Fitting a nanobody to the surface of YbeY

A surface that mixes exposed hydrophobic side chains with acidic ones poses a double problem: a binder must cover the nonpolar groups without leaving the polar ones buried and unpaired. The site studied here, on the endoribonuclease YbeY from Candidatus Amesbacteria, was such a surface, formed from helices, strands and loops.

The target sequence was: MINTVIINELGYKVDRDGLLAAVEETIRSKGVKERTEIVISLVDEAEMKKLHKQYMETDETTDVLSFPLEFDRVYPDGITRLGDIAVCVPVAERQARENGRSIQEEINFLVRHGAMHLLGVHHE

The starting nanobody (VHH), of 115 residues, was: QLQLVESGGGLVQAGGSMRLSCAASRNHPYYVMGWHRQAPGKQRELVAKIGIFSIVYADSVKGRFTISRDNTKNTVYLQMNSLKVEDTAVYYCAAYLYGEEGAYWGQGTQVTVSS

This is the structural model for those sequences.
Amino acid sequence: MINTVIINELGYKVDRDGLLAAVEETIRSKGVKERTEIVISLVDEAEMKKLHKQYMETDETTDVLSFPLEFDRVYPDGITRLGDIAVCVPVAERQARENGRSIQEEINFLVRHGAMHLLGVHHE
Amino acid sequence: QLQLVESGGGLVQAGGSMRLSCAASRNHPYYVMGWHRQAPGKQRELVAKIGIFSIVYADSVKGRFTISRDNTKNTVYLQMNSLKVEDTAVYYCAAYLYGEEGAYWGQGTQVTVSS
Repeated sequence: MINTVIINELGYKVDRDGLLAAVEETIRSKGVKERTEIVISLVDEAEMKKLHKQYMETDETTDVLSFPLEFDRVYPDGITRLGDIAVCVPVAERQARENGRSIQEEINFLVRHGAMHLLGVHHE
Repeated sequence: QLQLVESGGGLVQAGGSMRLSCAASRNHPYYVMGWHRQAPGKQRELVAKIGIFSIVYADSVKGRFTISRDNTKNTVYLQMNSLKVEDTAVYYCAAYLYGEEGAYWGQGTQVTVSS
């Protein structure tokens, strides 16, 4: 069982089922069998710059950030909580145009990248 | 280096409330902070953890405990309501810095819930 929480306070137009599928495919591709949880937040450039400056100690804007929630513990309820992903939708929109992809394809790509990073931290 | 200072522990009657605080002394941002506890003869267990977007509670404290943080003060709080004798433990603050393995721990604060 994979629980994906999507936070979309700004109301960006996204295919929620597509995001869930991208996360599930990524998690299963790494052979993860336990129950997992991941949180994805869709943010604007201002919020991404704030996160980047506060936690990465640079003021660059980026397309995706991932924040591991824990490193080496399975919770007593048997759920592995991978962490939080922030996707900057305005950056993804620009990258989609530049790459000749739909916005949804670009967001899915960024979400898979973030999930892979979290999986690397939790299962290494 | 990183120092975590817990406060707010003590003696409280069952059904009562108590608020724990944990202040960090460094400039470095903490992306995850949390509370663990250890009762006599038991292993240390997670109570609550707060990340950038995520909040996690142990099942035993859901609905009774609330974790929050104030990033301007590098402080995490644990509001404990409807306390039970089973909540008696030493409560430890934990913090995780981005890019580092393992947690930094505070010294612990005793919470004792009497019937």

Residues were numbered sequentially along each chain, without an antibody numbering scheme. All structures, and all verdicts on whether binding rose, fell or held, were computed rather than measured. Each candidate was made from the incumbent, the best design so far, and compared with it.

The first candidate, V to L at position 32, was predicted to bind better than the starting design. This CDR1 residue lay against target L69 both before and after the mutation, while binder I52 gained a contact with target L51. The longer leucine probably filled the local hydrophobic space more completely. The candidate became the incumbent.

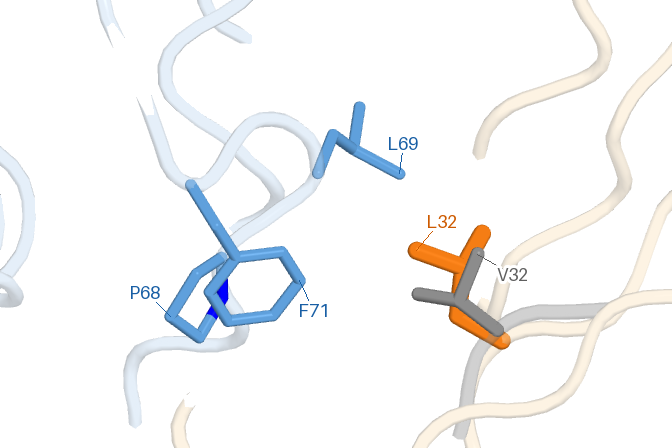
V to L at position 32 is shown with the old side chain in gray, the new one in orange, and target P68, L69 and F71 in blue. These views use one predicted model apiece and draw its polar contacts as dashes; the description keeps to bonds found in a majority of the models.

After S to G at position 54 and E to Y at position 100, the predicted affinity was far lower. In CDR2, binder S54 had hydrogen-bonded to target D84, whereas binder E100 in CDR3 had only grazed target F71. The candidate could not be placed reliably on the target. Loss of the serine hydroxyl was a plausible cause, although the paired mutations could not be separated.

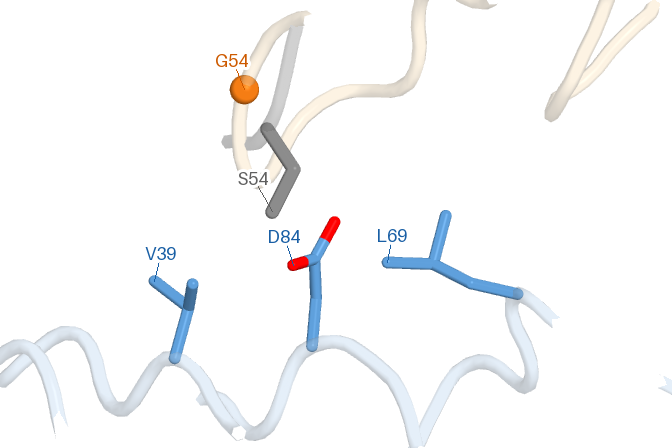
S to G at position 54 is laid onto the earlier design's pose, beside target V39, L69 and D84.

With S to N at position 54 alone, predicted binding went down sharply. Again no trustworthy pose emerged, so there were no new contacts to inspect. Asparagine can also donate hydrogen bonds, which suggested that the bond to target D84 depended on the small size or geometry of serine.

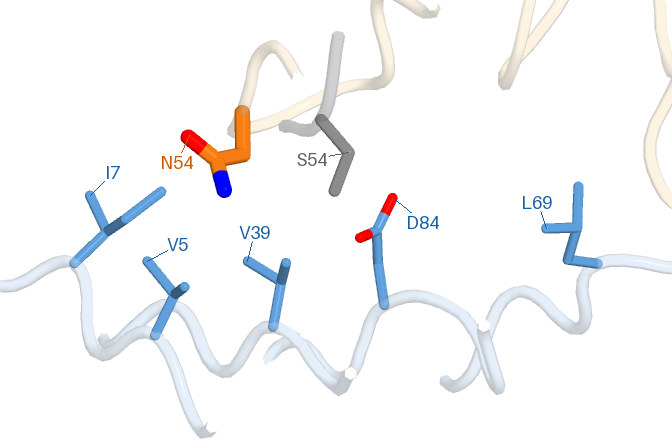
S to N at position 54 is shown with target V5, I7, V39, L69 and D84.

The candidate with Y to K at position 96 was compared with the incumbent, and its modelled binding was better. The CDR3 tyrosine had rested against target F71. Lysine kept that contact and added a hydrogen bond to the backbone of target E70, while binder L32 gained contacts with target E70 and F71, and binder H36 with target F71. Lysine probably suited this spot because its methylene groups could lie along a ring while its amine reached a carbonyl. The mutation was carried forward.

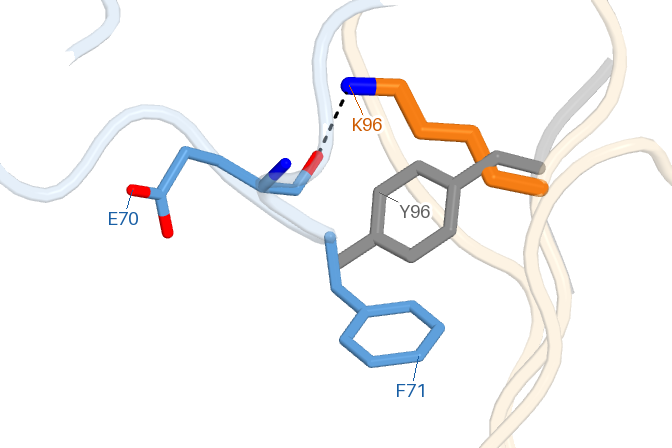
Y to K at position 96 is shown with target E70 and F71.

After Y to M at position 31, the computed affinity was lower. This CDR1 tyrosine had nestled against target Y55, F67 and P68 and hydrogen-bonded to the P68 backbone. Methionine still touched target F67 and P68 but lost both Y55 and the hydrogen bond. A flexible nonpolar chain apparently replaced only part of what the phenol supplied.

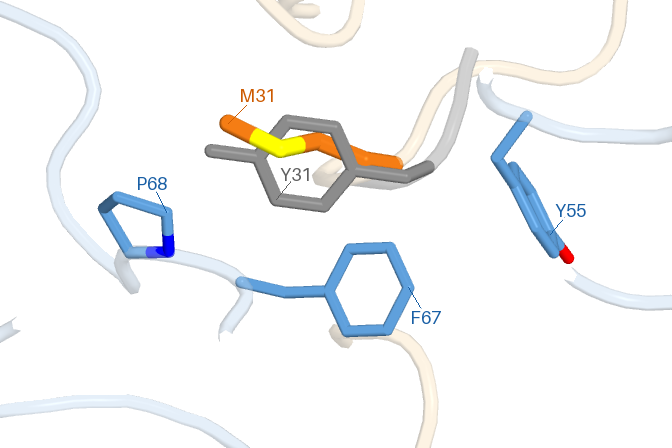
Y to M at position 31 is shown with target Y55, F67 and P68.

With Y to G at position 31, predicted binding fell a long way. The packing and hydrogen bond of the tyrosine gave way to a glancing contact with target Y55. Removing the side chain probably left a hollow in the interface and may also have loosened the loop.

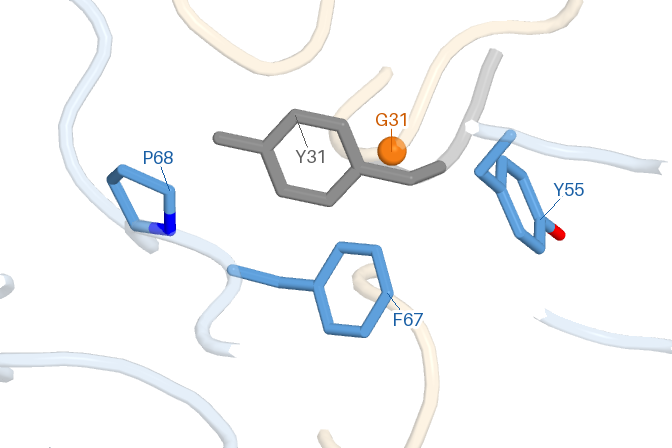
Y to G at position 31 is shown beside target Y55, F67 and P68.

Set against the incumbent, Y to V at position 98 was predicted to bind worse. The CDR3 tyrosine had lain on target M56 and F67. Valine touched both and also target Y55, but the backbone of binder A103 lost its hydrogen bonds to target F71 and D72. The smaller, branched residue may have covered the patch less well or shifted the loop.

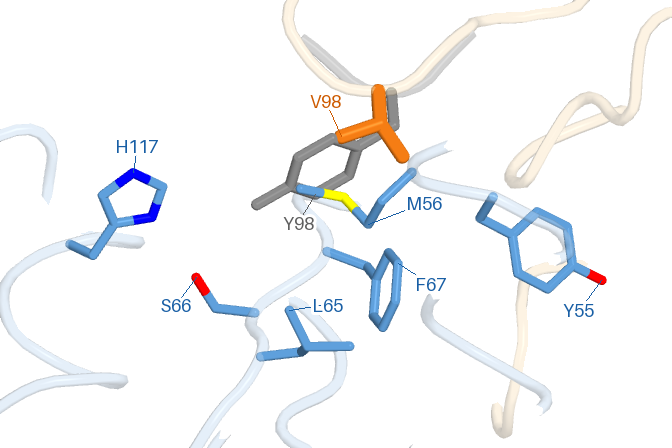
Y to V at position 98 is shown with target residues including Y55, M56 and F67.

After G to E at position 34, the expected affinity was lower. Glycine, at the end of CDR1, had scarcely reached target F71. Glutamate pressed against that ring, but binder K49 lost its own contact with it, and binder L32 parted from target E70. Crowding, or a carboxylate placed near an acidic loop, could have accounted for the penalty.

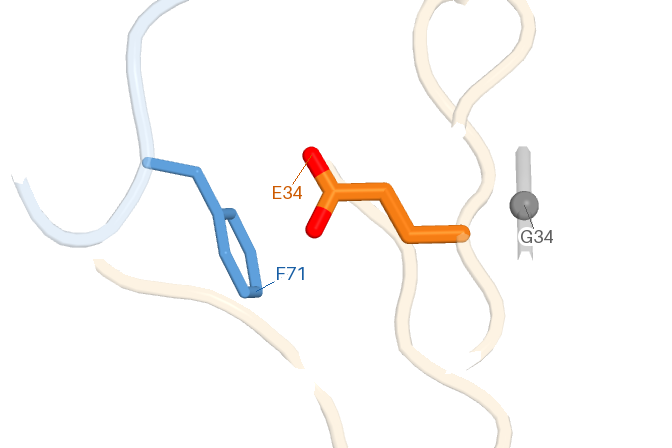
G to E at position 34 is shown with target F71.

With Y to P at position 30 and I to P at position 52, predicted binding went up. Position 30 in CDR1 only brushed target Y55 with either residue. In CDR2, binder P52 kept the isoleucine's contacts with target Y55 and F67 but lost target L51 and the backbone hydrogen bond to target D84, as expected of a residue without an amide hydrogen. Binder F53 took over the contact with L51, and binder R26 formed a salt bridge with target E57, although binder E101 lost one with target R73. The prolines may have stiffened the loops in a favorable shape, but neither could be credited alone. Both entered the new incumbent.

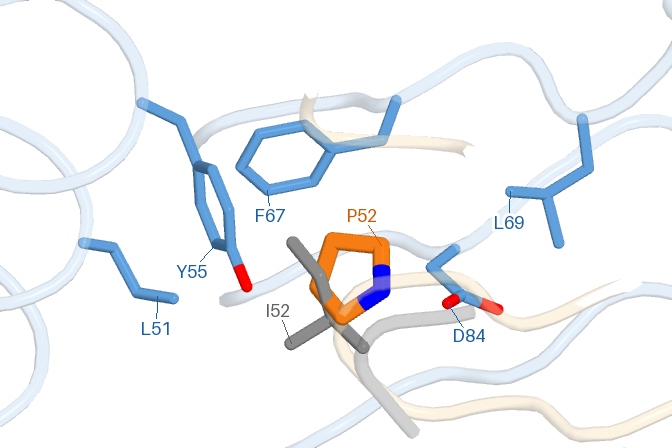
I to P at position 52 is shown with target L51, Y55, F67, L69 and D84.

The candidate with K to G at position 49 and E to R at position 101 was judged about equivalent in predicted binding. In CDR2, binder K49 had made a salt bridge with target E70, a hydrogen bond to the target L69 backbone and a contact with target F71; glycine kept none of them. In CDR3, binder E101 had merely skimmed target V121, whereas arginine formed a salt bridge with target E124. The gain may have offset the loss, or both may have mattered little. The incumbent stayed.

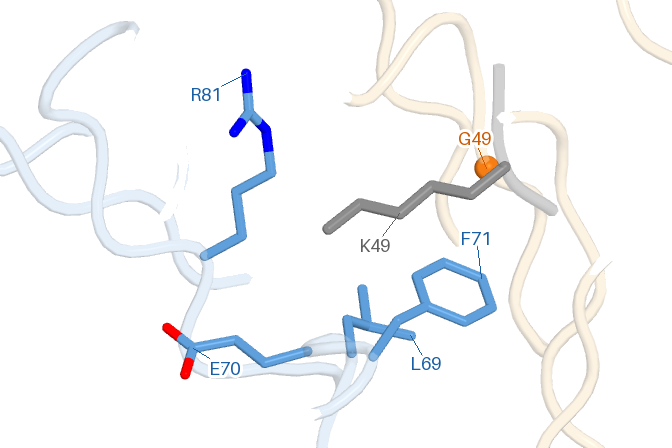
K to G at position 49 is shown with target L69, E70, F71 and R81.

After P to V at position 52 and E to R at position 101, the modelled affinity was about the same. Valine lay against target Y55 and F67, as proline had, and restored the backbone hydrogen bond to target D84. This time the arginine found no lasting partner. Position 52 seemed to accept either compact nonpolar residue, and neither mutation was kept.

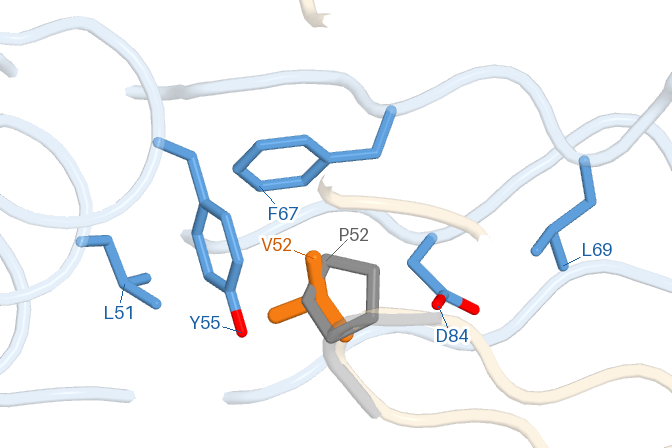
P to V at position 52 is shown with target L51, Y55, F67, L69 and D84.

With P to L at position 29, predicted binding stayed roughly level, and the incumbent was retained. Both residues touched target Q54 and Y55 from CDR1, so the extra bulk apparently bought nothing. The salt bridge from binder R26 to target E57 and the hydrogen bond from binder N71 to target Y55 disappeared without evident net cost.

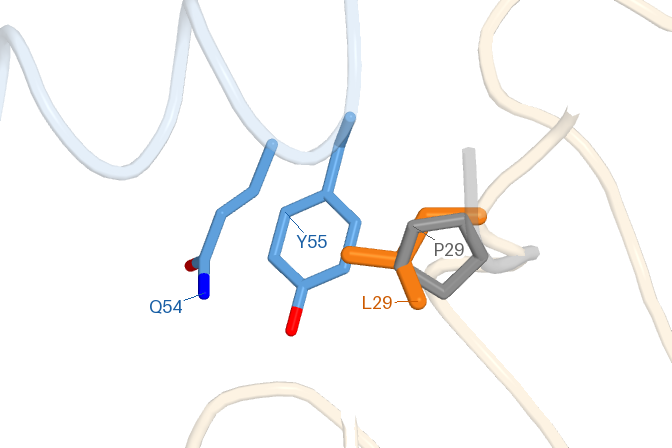
P to L at position 29 is shown with target Q54 and Y55.

When Y to W at position 31 was weighed against the incumbent, its computed binding was worse. Tryptophan kept the contacts with target Y55, F67 and P68 and extended to L69, but it lacked the hydrogen bond to the P68 backbone. Binder Y98 also lost touch with target F67. The larger ring apparently could not make up for the hydroxyl and may have displaced its neighbor.

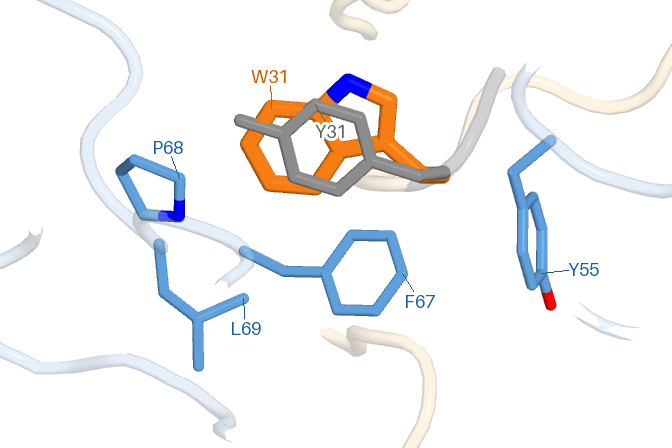
Y to W at position 31 is shown with target Y55, F67, P68 and L69.

After Y to L at position 31, the predicted affinity was much lower. Leucine retained target Y55 and F67 but neither touched nor hydrogen-bonded to target P68. It was probably too short to span the site as tyrosine had, and its side chain offered no hydrogen-bond donor.

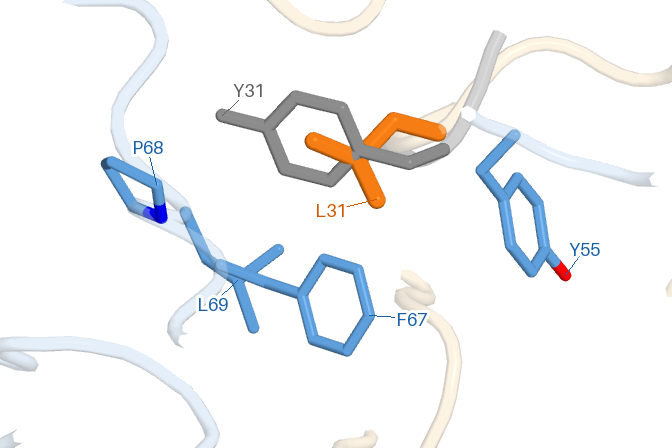
Y to L at position 31 is shown beside target Y55, F67, P68 and L69.

With K to Y at position 49 and S to K at position 54, modelled binding went down. Binder Y49 lay against target L69, F71 and R81 but gave up the lysine's polar bonds. Binder K54 made a salt bridge with target E37 in place of the serine's hydrogen bonds to target D84, and the backbone of binder F53 also let go of D84. Disruption around that aspartate fitted the earlier results at position 54, though either mutation could have contributed.

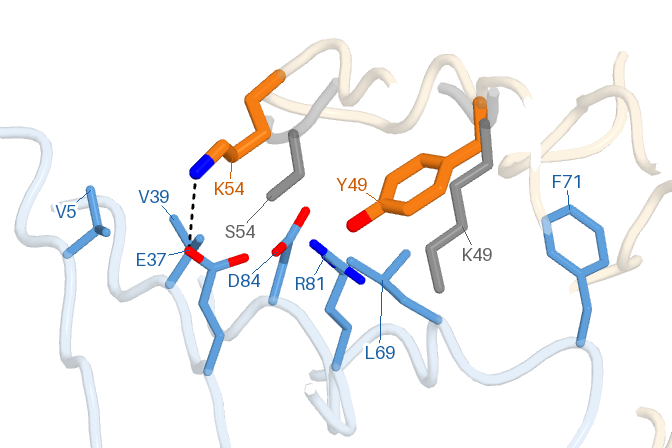
K to Y at position 49 and S to K at position 54 are shown with target residues including E37, L69, F71, R81 and D84.

The candidate with Y to I at position 31 was predicted to bind worse than the incumbent. Like leucine, isoleucine kept target Y55 and F67 while losing both the packing and the hydrogen bond at target P68. The contacts did not explain why it suffered less than its isomer.

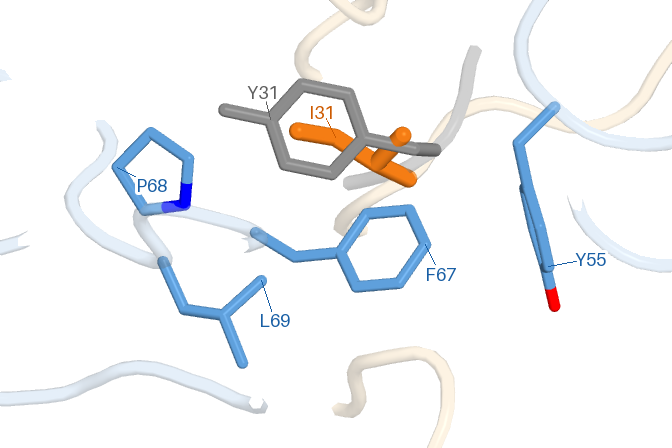
Y to I at position 31 is shown with target Y55, F67, P68 and L69.

After F to L at position 53, the computed affinity was lower. Leucine preserved this CDR2 residue's contacts with target S41, D84 and A86, along with its backbone hydrogen bond to D84, but no longer reached target L51. The phenyl ring probably bridged the target's strands and the adjoining helix more fully.

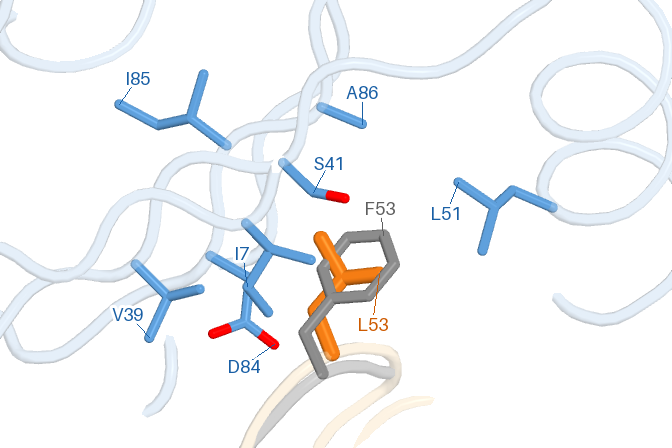
F to L at position 53 is shown with target residues including S41, L51, D84 and A86.

With Y to D at position 31, predicted binding declined. Aspartate touched target Y55 and F67 but lost the contact and hydrogen bond with target P68. A carboxylate cannot donate to a backbone carbonyl, and it was probably costly to desolvate between aromatic rings.

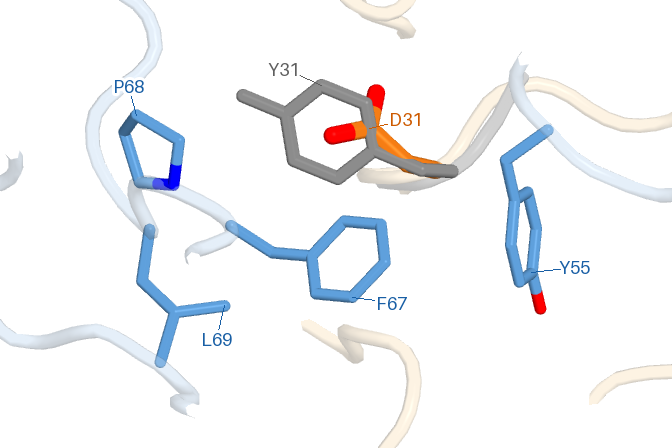
Y to D at position 31 is shown beside target Y55, F67, P68 and L69.

The best design of the series therefore carried Y to P at position 30, V to L at position 32, I to P at position 52 and Y to K at position 96. It was predicted to bind far better than the start, and its interface was modelled with moderate confidence.

Its sequence was: QLQLVESGGGLVQAGGSMRLSCAASRNHPPYLMGWHRQAPGKQRELVAKIGPFSIVYADSVKGRFTISRDNTKNTVYLQMNSLKVEDTAVYYCAAKLYGEEGAYWGQGTQVTVSS

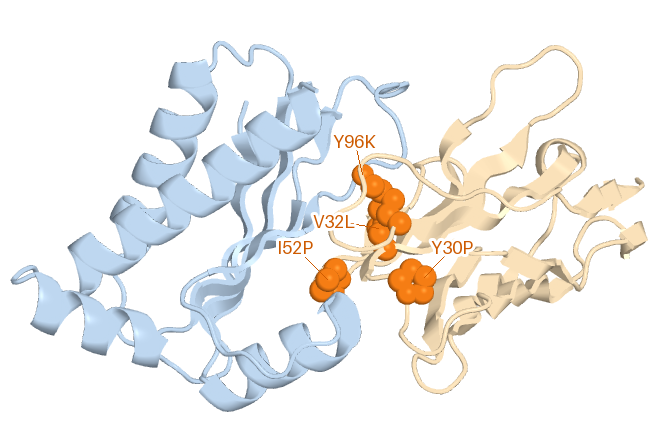
The whole complex is shown with the target in pale blue, the binder in pale orange, and the side chains that differ from the start as orange spheres.

The predictions favored a binder that covered the hydrophobic surface around target Y55, F67, L69 and F71 while placing hydrogen bonds on the nearby backbone and on target D84. Binder position 31 did best with tyrosine, the only residue tried there that both packed against the target and bonded to its P68 backbone. Position 54 favored the small hydroxyl of serine, and positions 53 and 98 favored aromatic rings over smaller aliphatic groups. Leucine was preferred to valine at position 32, and lysine to tyrosine at position 96. Prolines at positions 30 and 52 helped as a pair, although position 52 also appeared to accept valine. Position 29 tolerated leucine, while the latitude at positions 49 and 101 was seen only in combined mutations.

By the same predictions, the changes to avoid were replacing binder Y31, even with a larger ring, disturbing the hydrogen bonds from binder S54 to target D84, trading the rings at positions 53 and 98 for smaller side chains, and putting glutamate in place of the glycine at position 34.